# Designing a nanobody against a tail collar domain

The target is the tail collar domain from Rivihabitans pingtungensis.

Target sequence: MEAFIGTIMPWAGNYVPQGWLACDGATYSFMQQSQFQALYAVIGNTYGGSSAAQTFAVPDLRGRVPMGAGNALRPGTVTTLSVGAGTTQLPALAVNYIICYNGLFPMRDD

Starting nanobody, numbered sequentially along the chain: EVQLQESGGGLVQAGGSLRLSCAASGSIRYIIVRGWYRQAPGKQREVVAVIFRDGETYYVDSVKGRFTISRDNAKNTVYLQMNSLKPEDTAVYYCNVLIYRRRPRFEWGKGTLVTVSS

Structure prediction before any mutation:
Amino acid sequence: MEAFIGTIMPWAGNYVPQGWLACDGATYSFMQQSQFQALYAVIGNTYGGSSAAQTFAVPDLRGRVPMGAGNALRPGTVTTLSVGAGTTQLPALAVNYIICYNGLFPMRDD
Amino acid sequence: EVQLQESGGGLVQAGGSLRLSCAASGSIRYIIVRGWYRQAPGKQREVVAVIFRDGETYYVDSVKGRFTISRDNAKNTVYLQMNSLKPEDTAVYYCNVLIYRRRPRFEWGKGTLVTVSS
């Protein structure tokens, strides 16, 4: 089964699969690297880059927990969460995250 | 499948203008991005201008302010208005489309030659 372009998933493999990019905040040119034009059409500049520079960025999920977006926290917002009384620590396991740039194109409802 | 036909190329003096056209036929409702690319003798093909389905346009730095990409959706045609032409603009100009069926893919025209004499 193919993923939709823009799908983000955790990934345990040692290499990023063909058709995917690491969610490491890297910036790409949708003009010079035409293979990313479809991904740009899906995510725009939500996670960085600049249309004036003809670039966009993938999310940077290194050291971050993804959370649900909404009107209070728009997609692409970087925030911090307070837990407990200052020194509380939560156990965590780091895994890589990847985003699909070559897959099914998500159709818009208009 | 989409078929693309470029037209409007030719010989022009430096400082002149040309308007390229690229008519599309076939399965055109699946087009995500339309673009113009060029290839000069002995060089790799380079992007010139693109127009996304939402109407946003982008240009390579060397043509900004001189070239304009536009479209006529009723005629399924994209245009490249090229003003203030320079000898370094001499190239074969190709239009393409990024189309969606199951996966996005590019379809290319056959190209039209633009020669700018000094």

All structures and binding outcomes here are computed predictions, not measurements.

## Mutant 1

Q: What follows from changing the nanobody's valine 50 to glycine, tyrosine 59 to arginine, arginine 102 to threonine and proline 104 to glutamine?

A: Predicted binding is about the same, so the starting design remains the incumbent. Gly50 gives up target Met31, and Arg59 loses a backbone hydrogen bond to target Gln54. Gln104 trades nonpolar contacts for a hydrogen bond to the target's Gln35 backbone. Losses and gains may cancel.

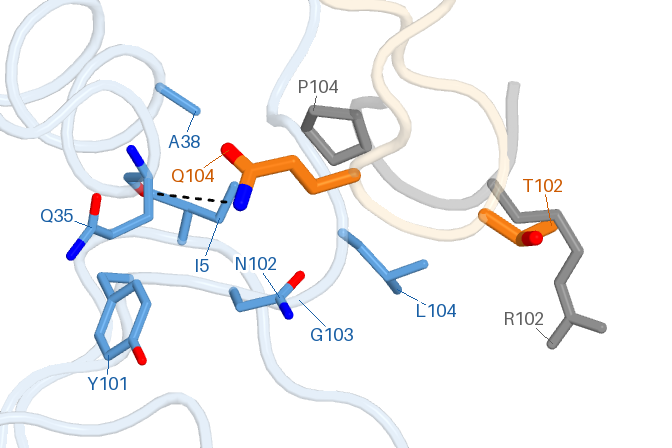
Proline 104 to glutamine and arginine 102 to threonine near target Ile5, Gln35 and Ala38, with old side chains gray, new ones orange and target residues blue. In every panel, a dashed line is a polar contact in that particular model; the text follows the consensus of the predictions, so the two can differ.

## Mutant 2

Q: How does the binder respond to tyrosine 58 to tryptophan?

A: The modelled interaction gets weaker, and the edit is dropped. Tryptophan still meets target Phe30, Met31, Ser51 and Gln54, but binder Glu56 takes over the hydrogen bond to target Tyr40. The larger ring may fit less comfortably.

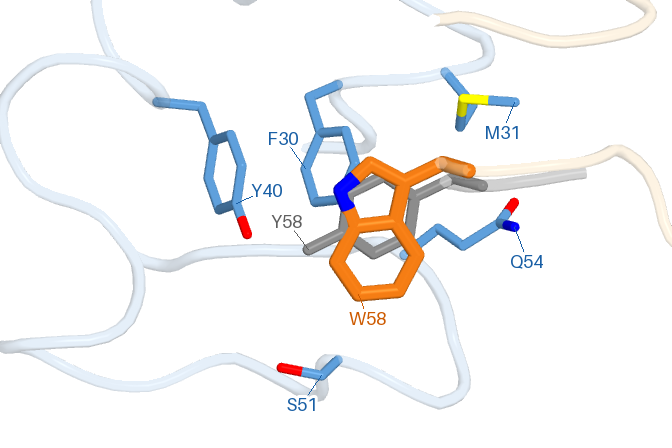
Tyrosine 58 to tryptophan beside target Phe30, Met31 and Tyr40.

## Mutant 3

Q: What about isoleucine 32 to leucine, phenylalanine 52 to serine, tyrosine 100 to phenylalanine and phenylalanine 106 to tyrosine?

A: These are predicted to diminish binding sharply and are discarded. The binder cannot be placed reliably, so its new contacts are unknown. Removing the Phe52 ring from target Phe30, Tyr40 and Ala41 is a plausible cause, though not isolated here.

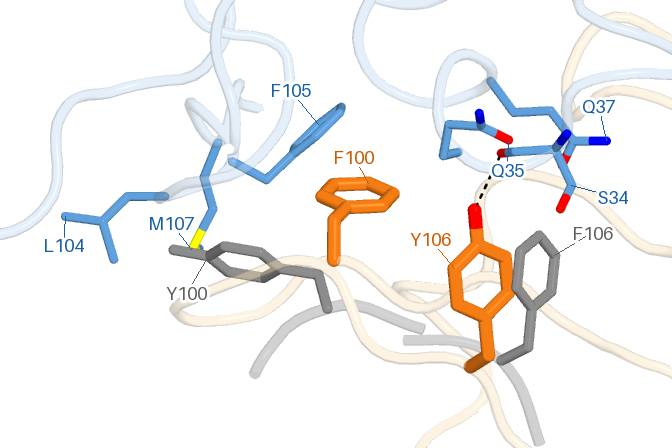
Tyrosine 100 to phenylalanine and phenylalanine 106 to tyrosine near target Ser34, Phe105 and Met107.

## Mutant 4

Q: What does arginine 53 to tyrosine do in CDR2?

A: It is expected to enhance affinity, making this the incumbent. The arginine had no lasting partner, whereas tyrosine lies against target Arg108 and hydrogen-bonds to it. Binder Phe52 also gains target Gln37. An aromatic ring probably suits Arg108 better than another positive charge does.

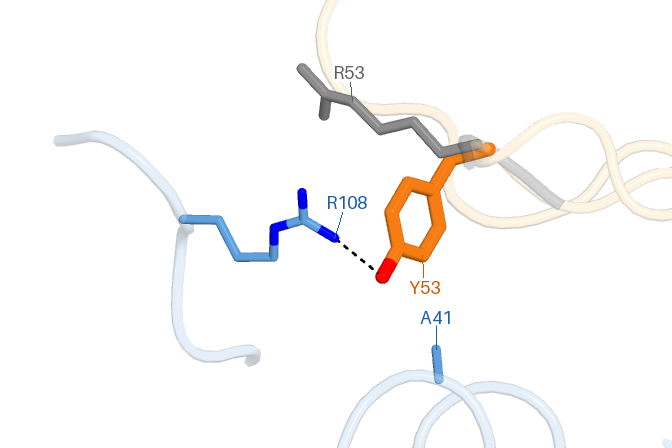
Arginine 53 to tyrosine beside target Ala41 and Arg108.

## Mutant 5

Q: How do isoleucine 32 to valine, arginine 101 to asparagine and phenylalanine 106 to methionine fare?

A: The predicted effect is negative, so the incumbent stays. Val32 still touches target Phe105, Met106 keeps target Ser34, and position 101 remains unengaged. The contacts offer no clear explanation.

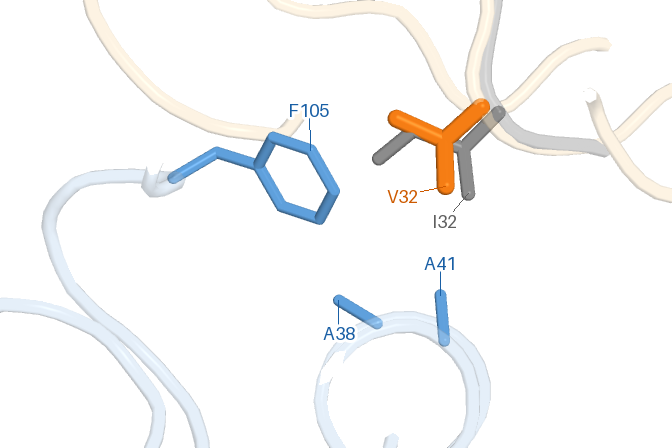
Isoleucine 32 to valine near target Ala38, Ala41 and Phe105.

## Mutant 6

Q: What comes of isoleucine 31 to valine, isoleucine 99 to arginine, tyrosine 100 to phenylalanine and proline 104 to leucine?

A: The modelled interaction gets stronger, and all four edits carry forward. Phe100 keeps target Phe105 and exchanges Met107 for Leu104. The binder's own Leu104 retains target Ile5 and Ala38 while swapping Phe105 for Asn102. Positions 31 and 99 have no stable partners. A better nonpolar fit may outweigh losing the salt bridge between binder Arg103 and target Glu2, but no edit can be credited alone.

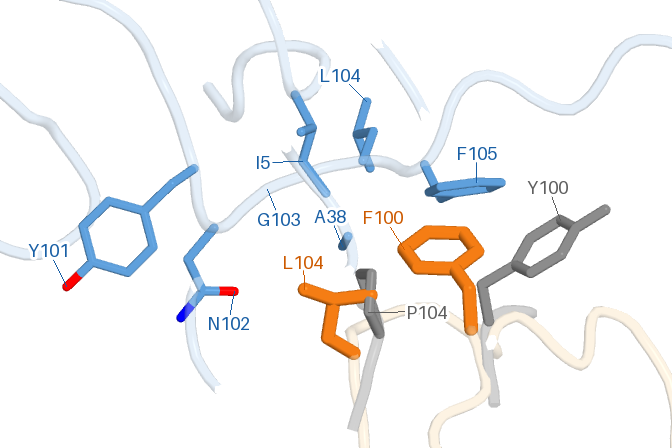
Proline 104 to leucine and tyrosine 100 to phenylalanine near target Ile5, Ala38, Leu104 and Phe105.

## Mutant 7

Q: And arginine 29 to glycine, arginine 34 to lysine and arginine 101 to lysine?

A: Together they are predicted to boost binding and become part of the incumbent. Gly29 loses a salt bridge to target Asp110, and neither lysine engages the target. Elsewhere, binder Tyr30 gains target Phe105, Tyr53 recovers contact with Arg108, and Leu98 meets Gln37. The benefit may be indirect, perhaps through glycine letting CDR1 settle differently.

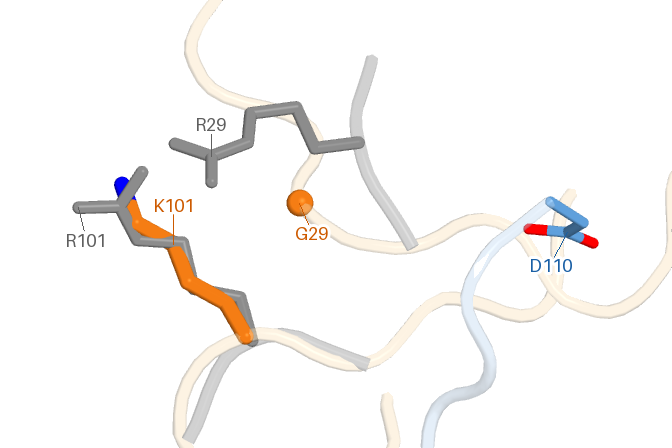
Arginine 29 to glycine and arginine 101 to lysine, shown with target Asp110.

## Mutant 8

Q: What is the effect of phenylalanine 52 to histidine?

A: It is expected to reduce affinity greatly and is rejected. Histidine keeps target Phe30 and Tyr40 and hydrogen-bonds to Gln37, but loses Ala41. This largely nonpolar site seems to suit a smaller, polar ring poorly.

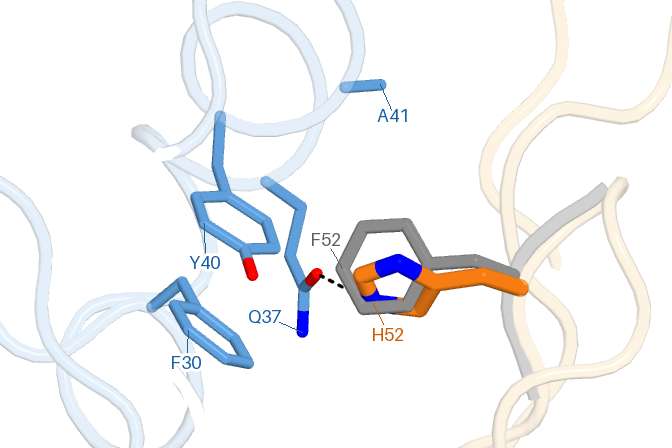
Phenylalanine 52 to histidine among target Phe30, Gln37, Tyr40 and Ala41.

## Mutant 9

Q: What happens with isoleucine 32 to phenylalanine, leucine 98 to glutamine and phenylalanine 100 to tyrosine?

A: The modelled interaction gets much weaker, leaving the incumbent in place. Phe32 and Tyr100 keep their predecessors' partners, while Gln98 hydrogen-bonds to target Gln37 and loses Ala38. Crowding at 32 or polarity at 98 could be responsible.

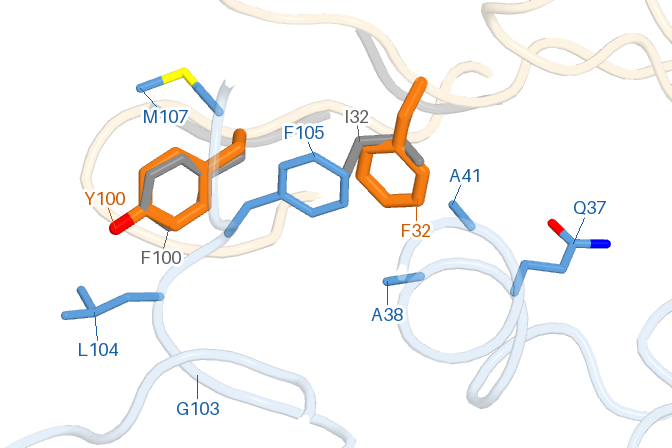
Phenylalanine 100 to tyrosine and isoleucine 32 to phenylalanine near target Ala38, Phe105 and Met107.

## Mutant 10

Q: Where do tyrosine 53 to glycine, tyrosine 58 to valine and phenylalanine 100 to valine lead?

A: They are expected to hurt binding and are not kept. Gly53 abandons target Ala41 and Arg108. Val58 holds target Phe30 and Met31 but loses Tyr40, Ser51 and Gln54, and Val100 loses target Leu104. Smaller side chains probably cover too little surface.

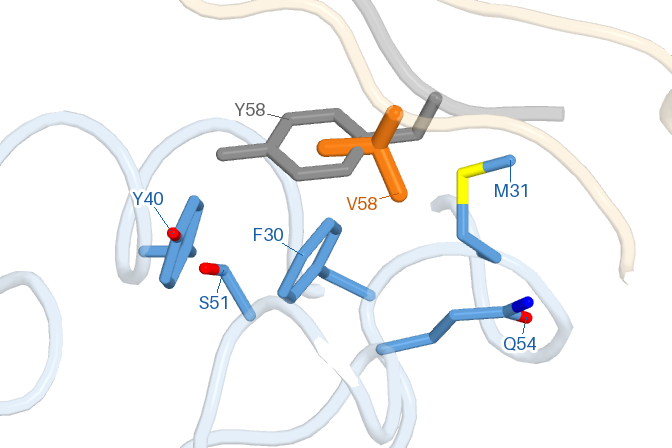
Tyrosine 58 to valine near target Phe30, Met31, Tyr40 and Gln54.

## Mutant 11

Q: What does arginine 102 to glycine do in CDR3?

A: Predicted binding hardly moves, and the incumbent stands. Either residue only grazes target Glu2, so this side chain appears to contribute little.

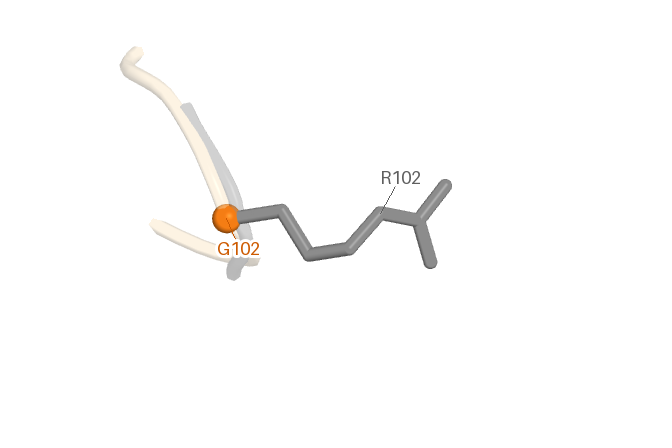
Arginine 102 to glycine, with no target residue near enough to draw.

## Mutant 12

Q: How about tyrosine 30 to phenylalanine, lysine 34 to tyrosine, lysine 101 to serine and phenylalanine 106 to tryptophan?

A: The predicted effect is neutral, so none is adopted. Phe30 keeps target Phe105 and Met107, suggesting that the hydroxyl is dispensable. Trp106 retains target Gln35 but loses Ser34, and positions 34 and 101 stay unengaged.

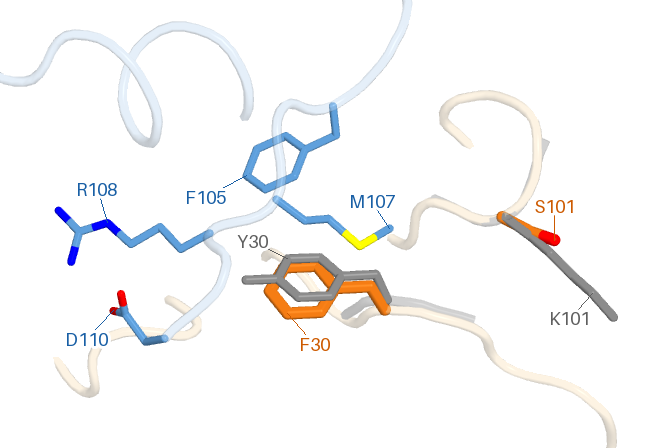
Tyrosine 30 to phenylalanine and lysine 101 to serine, shown with target Phe105, Met107 and Arg108.

## Mutant 13

Q: What results from valine 50 to isoleucine?

A: Expected affinity is essentially unchanged, and valine stays. Both residues rest against target Met31, so the extra carbon seems tolerated without adding much.

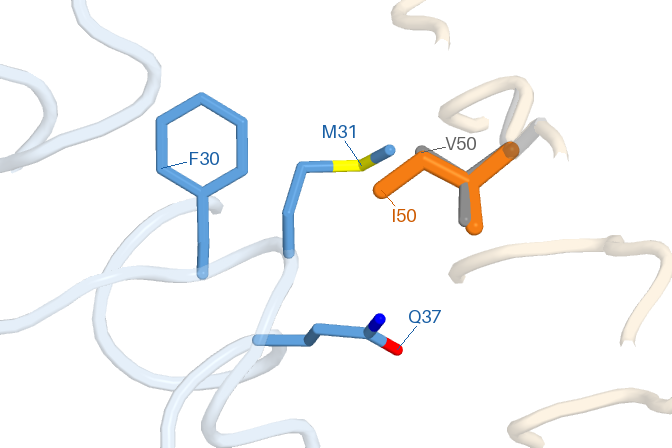
Valine 50 to isoleucine beside target Phe30, Met31 and Gln37.

## Mutant 14

Q: What follows from tyrosine 30 to phenylalanine, tyrosine 58 to phenylalanine, arginine 102 to glycine and phenylalanine 106 to tyrosine?

A: The modelled interaction holds level, and the incumbent is retained. Phe30 keeps its partners, and Tyr106 trades nonpolar contact for a hydrogen bond to the target's Ser34 backbone. Phe58 touches target Tyr40 without hydrogen-bonding and keeps its other neighbors. Ring shape may therefore matter more at 58 than the hydroxyl.

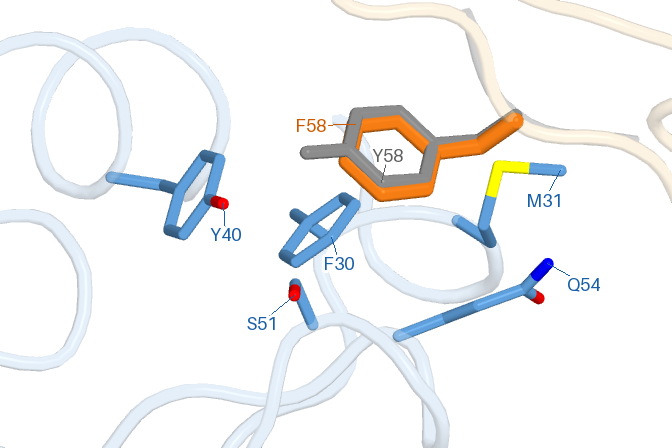
Tyrosine 58 to phenylalanine among target Phe30, Met31, Tyr40 and Gln54.

## Mutant 15

Q: How do tyrosine 30 to proline, phenylalanine 52 to isoleucine, leucine 98 to glycine and leucine 104 to phenylalanine fare?

A: A large drop in affinity is predicted, and they are set aside. Pro30 loses target Phe105, Ile52 loses target Phe30, and Gly98 leaves Gln37 and Ala38. Binder Phe104 keeps only target Ala38. With packing thinned in all three CDRs, the blame may be shared.

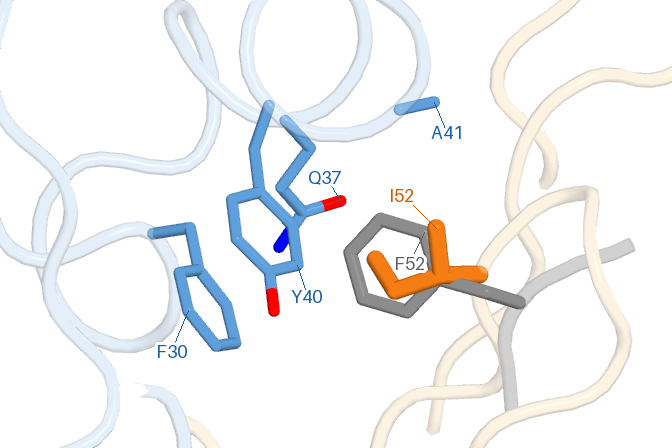
Phenylalanine 52 to isoleucine near target Phe30, Gln37, Tyr40 and Ala41.

## Mutant 16

Q: What about isoleucine 32 to leucine, tyrosine 58 to methionine and phenylalanine 100 to leucine?

A: The predicted effect is strongly negative, so the incumbent remains. Leu32 adds target Ala41, but Met58 loses target Tyr40 and Gln54, and Leu100 merely brushes Met107. Binder Leu98 also comes away from target Gln37 and Ala38. Aliphatic chains seem to be poor substitutes for these rings.

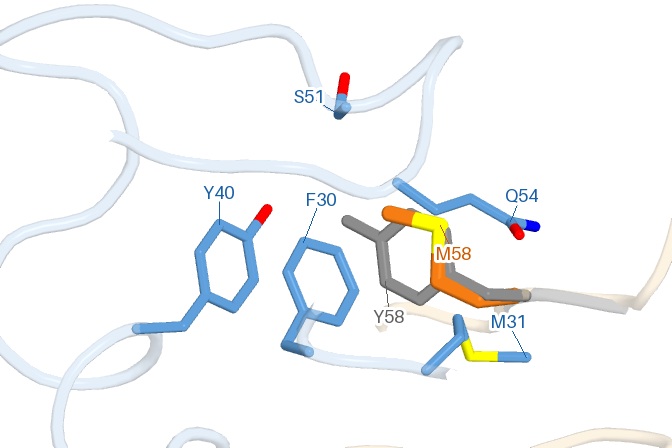
Tyrosine 58 to methionine near target Phe30, Met31, Tyr40 and Ser51.

## Mutant 17

Q: What comes of tyrosine 30 to phenylalanine, phenylalanine 52 to tyrosine and tyrosine 58 to methionine?

A: This set is expected to hurt binding badly and is dropped. Tyr52 keeps its neighbors and adds a hydrogen bond to the target's Gln37 backbone, while Met58 loses the one to Tyr40. Since the edit at 30 appeared in neutral mutants, a buried hydroxyl at 52 or the missing ring at 58 is the likelier cause.

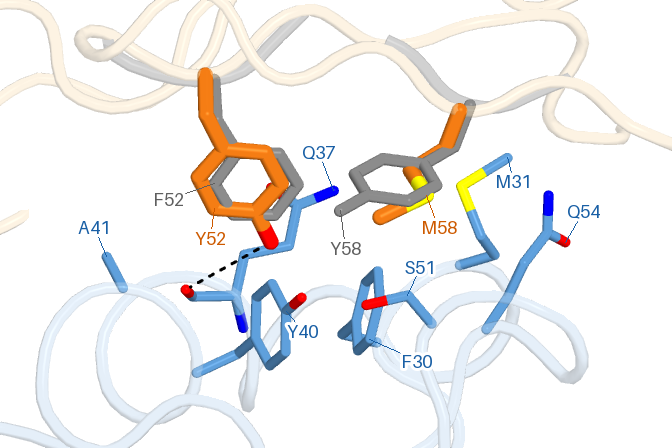
Tyrosine 58 to methionine and phenylalanine 52 to tyrosine near target Phe30, Gln37 and Tyr40.

## Mutant 18

Q: What does tyrosine 53 to phenylalanine do?

A: Predicted affinity stays about level, and tyrosine is kept. Phenylalanine loses target Ala41 and the hydrogen bond to Arg108, yet still lies against that arginine. The ring probably supplies most of the benefit.

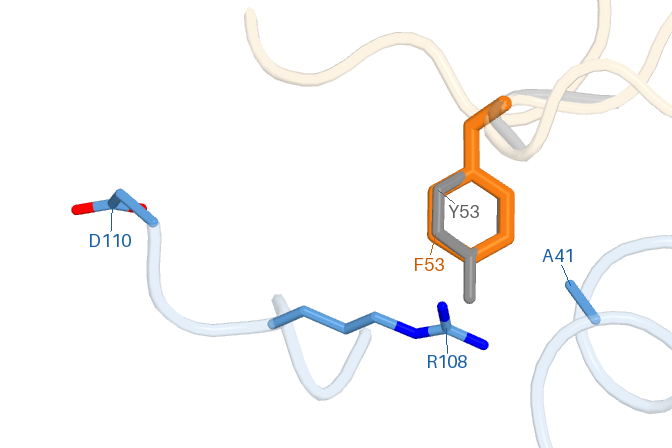
Tyrosine 53 to phenylalanine near target Ala41, Arg108 and Asp110.

## What this target wants

The best design is mutant 7, which carries the edits of mutants 4 and 6 and is predicted to bind far more strongly than the start.

Final sequence: EVQLQESGGGLVQAGGSLRLSCAASGSIGYVIVKGWYRQAPGKQREVVAVIFYDGETYYVDSVKGRFTISRDNAKNTVYLQMNSLKPEDTAVYYCNVLRFKRRLRFEWGKGTLVTVSS

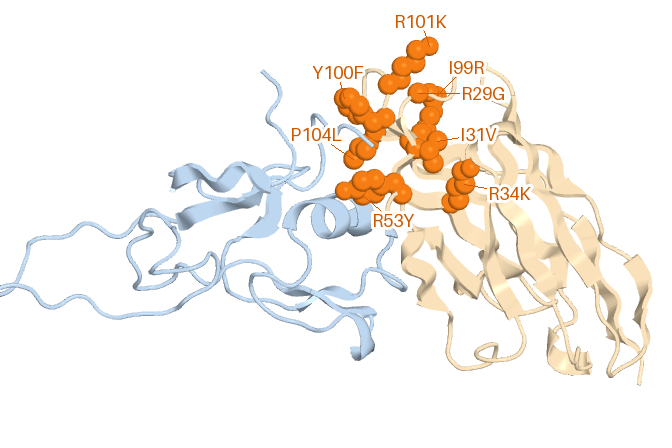
The final complex, with the target pale blue, the binder pale orange and side chains that differ from the start as orange spheres.

The predictions favor an aromatic CDR2. Binder position 52 does best with phenylalanine against target Phe30, Gln37, Tyr40 and Ala41. Position 58 suits tyrosine, or probably phenylalanine, beside target Phe30 and Met31, and 53 takes either ring against Arg108.

Nonpolar side chains complete the favored interface: binder Tyr30 and Phe100 over target Phe105 and Met107, and binder Ile32, Leu98 and Leu104 around target Ala38. Support for these comes from combined edits, so it is less certain. Position 50 accepts valine or isoleucine, while 102 and 106 appear tolerant.

The predictions argue against replacing Phe52, putting tryptophan or an aliphatic residue at 58, or shrinking the ring at 100. They also discourage trading nonpolar packing at 52 or 98 for a hydrogen bond to target Gln37.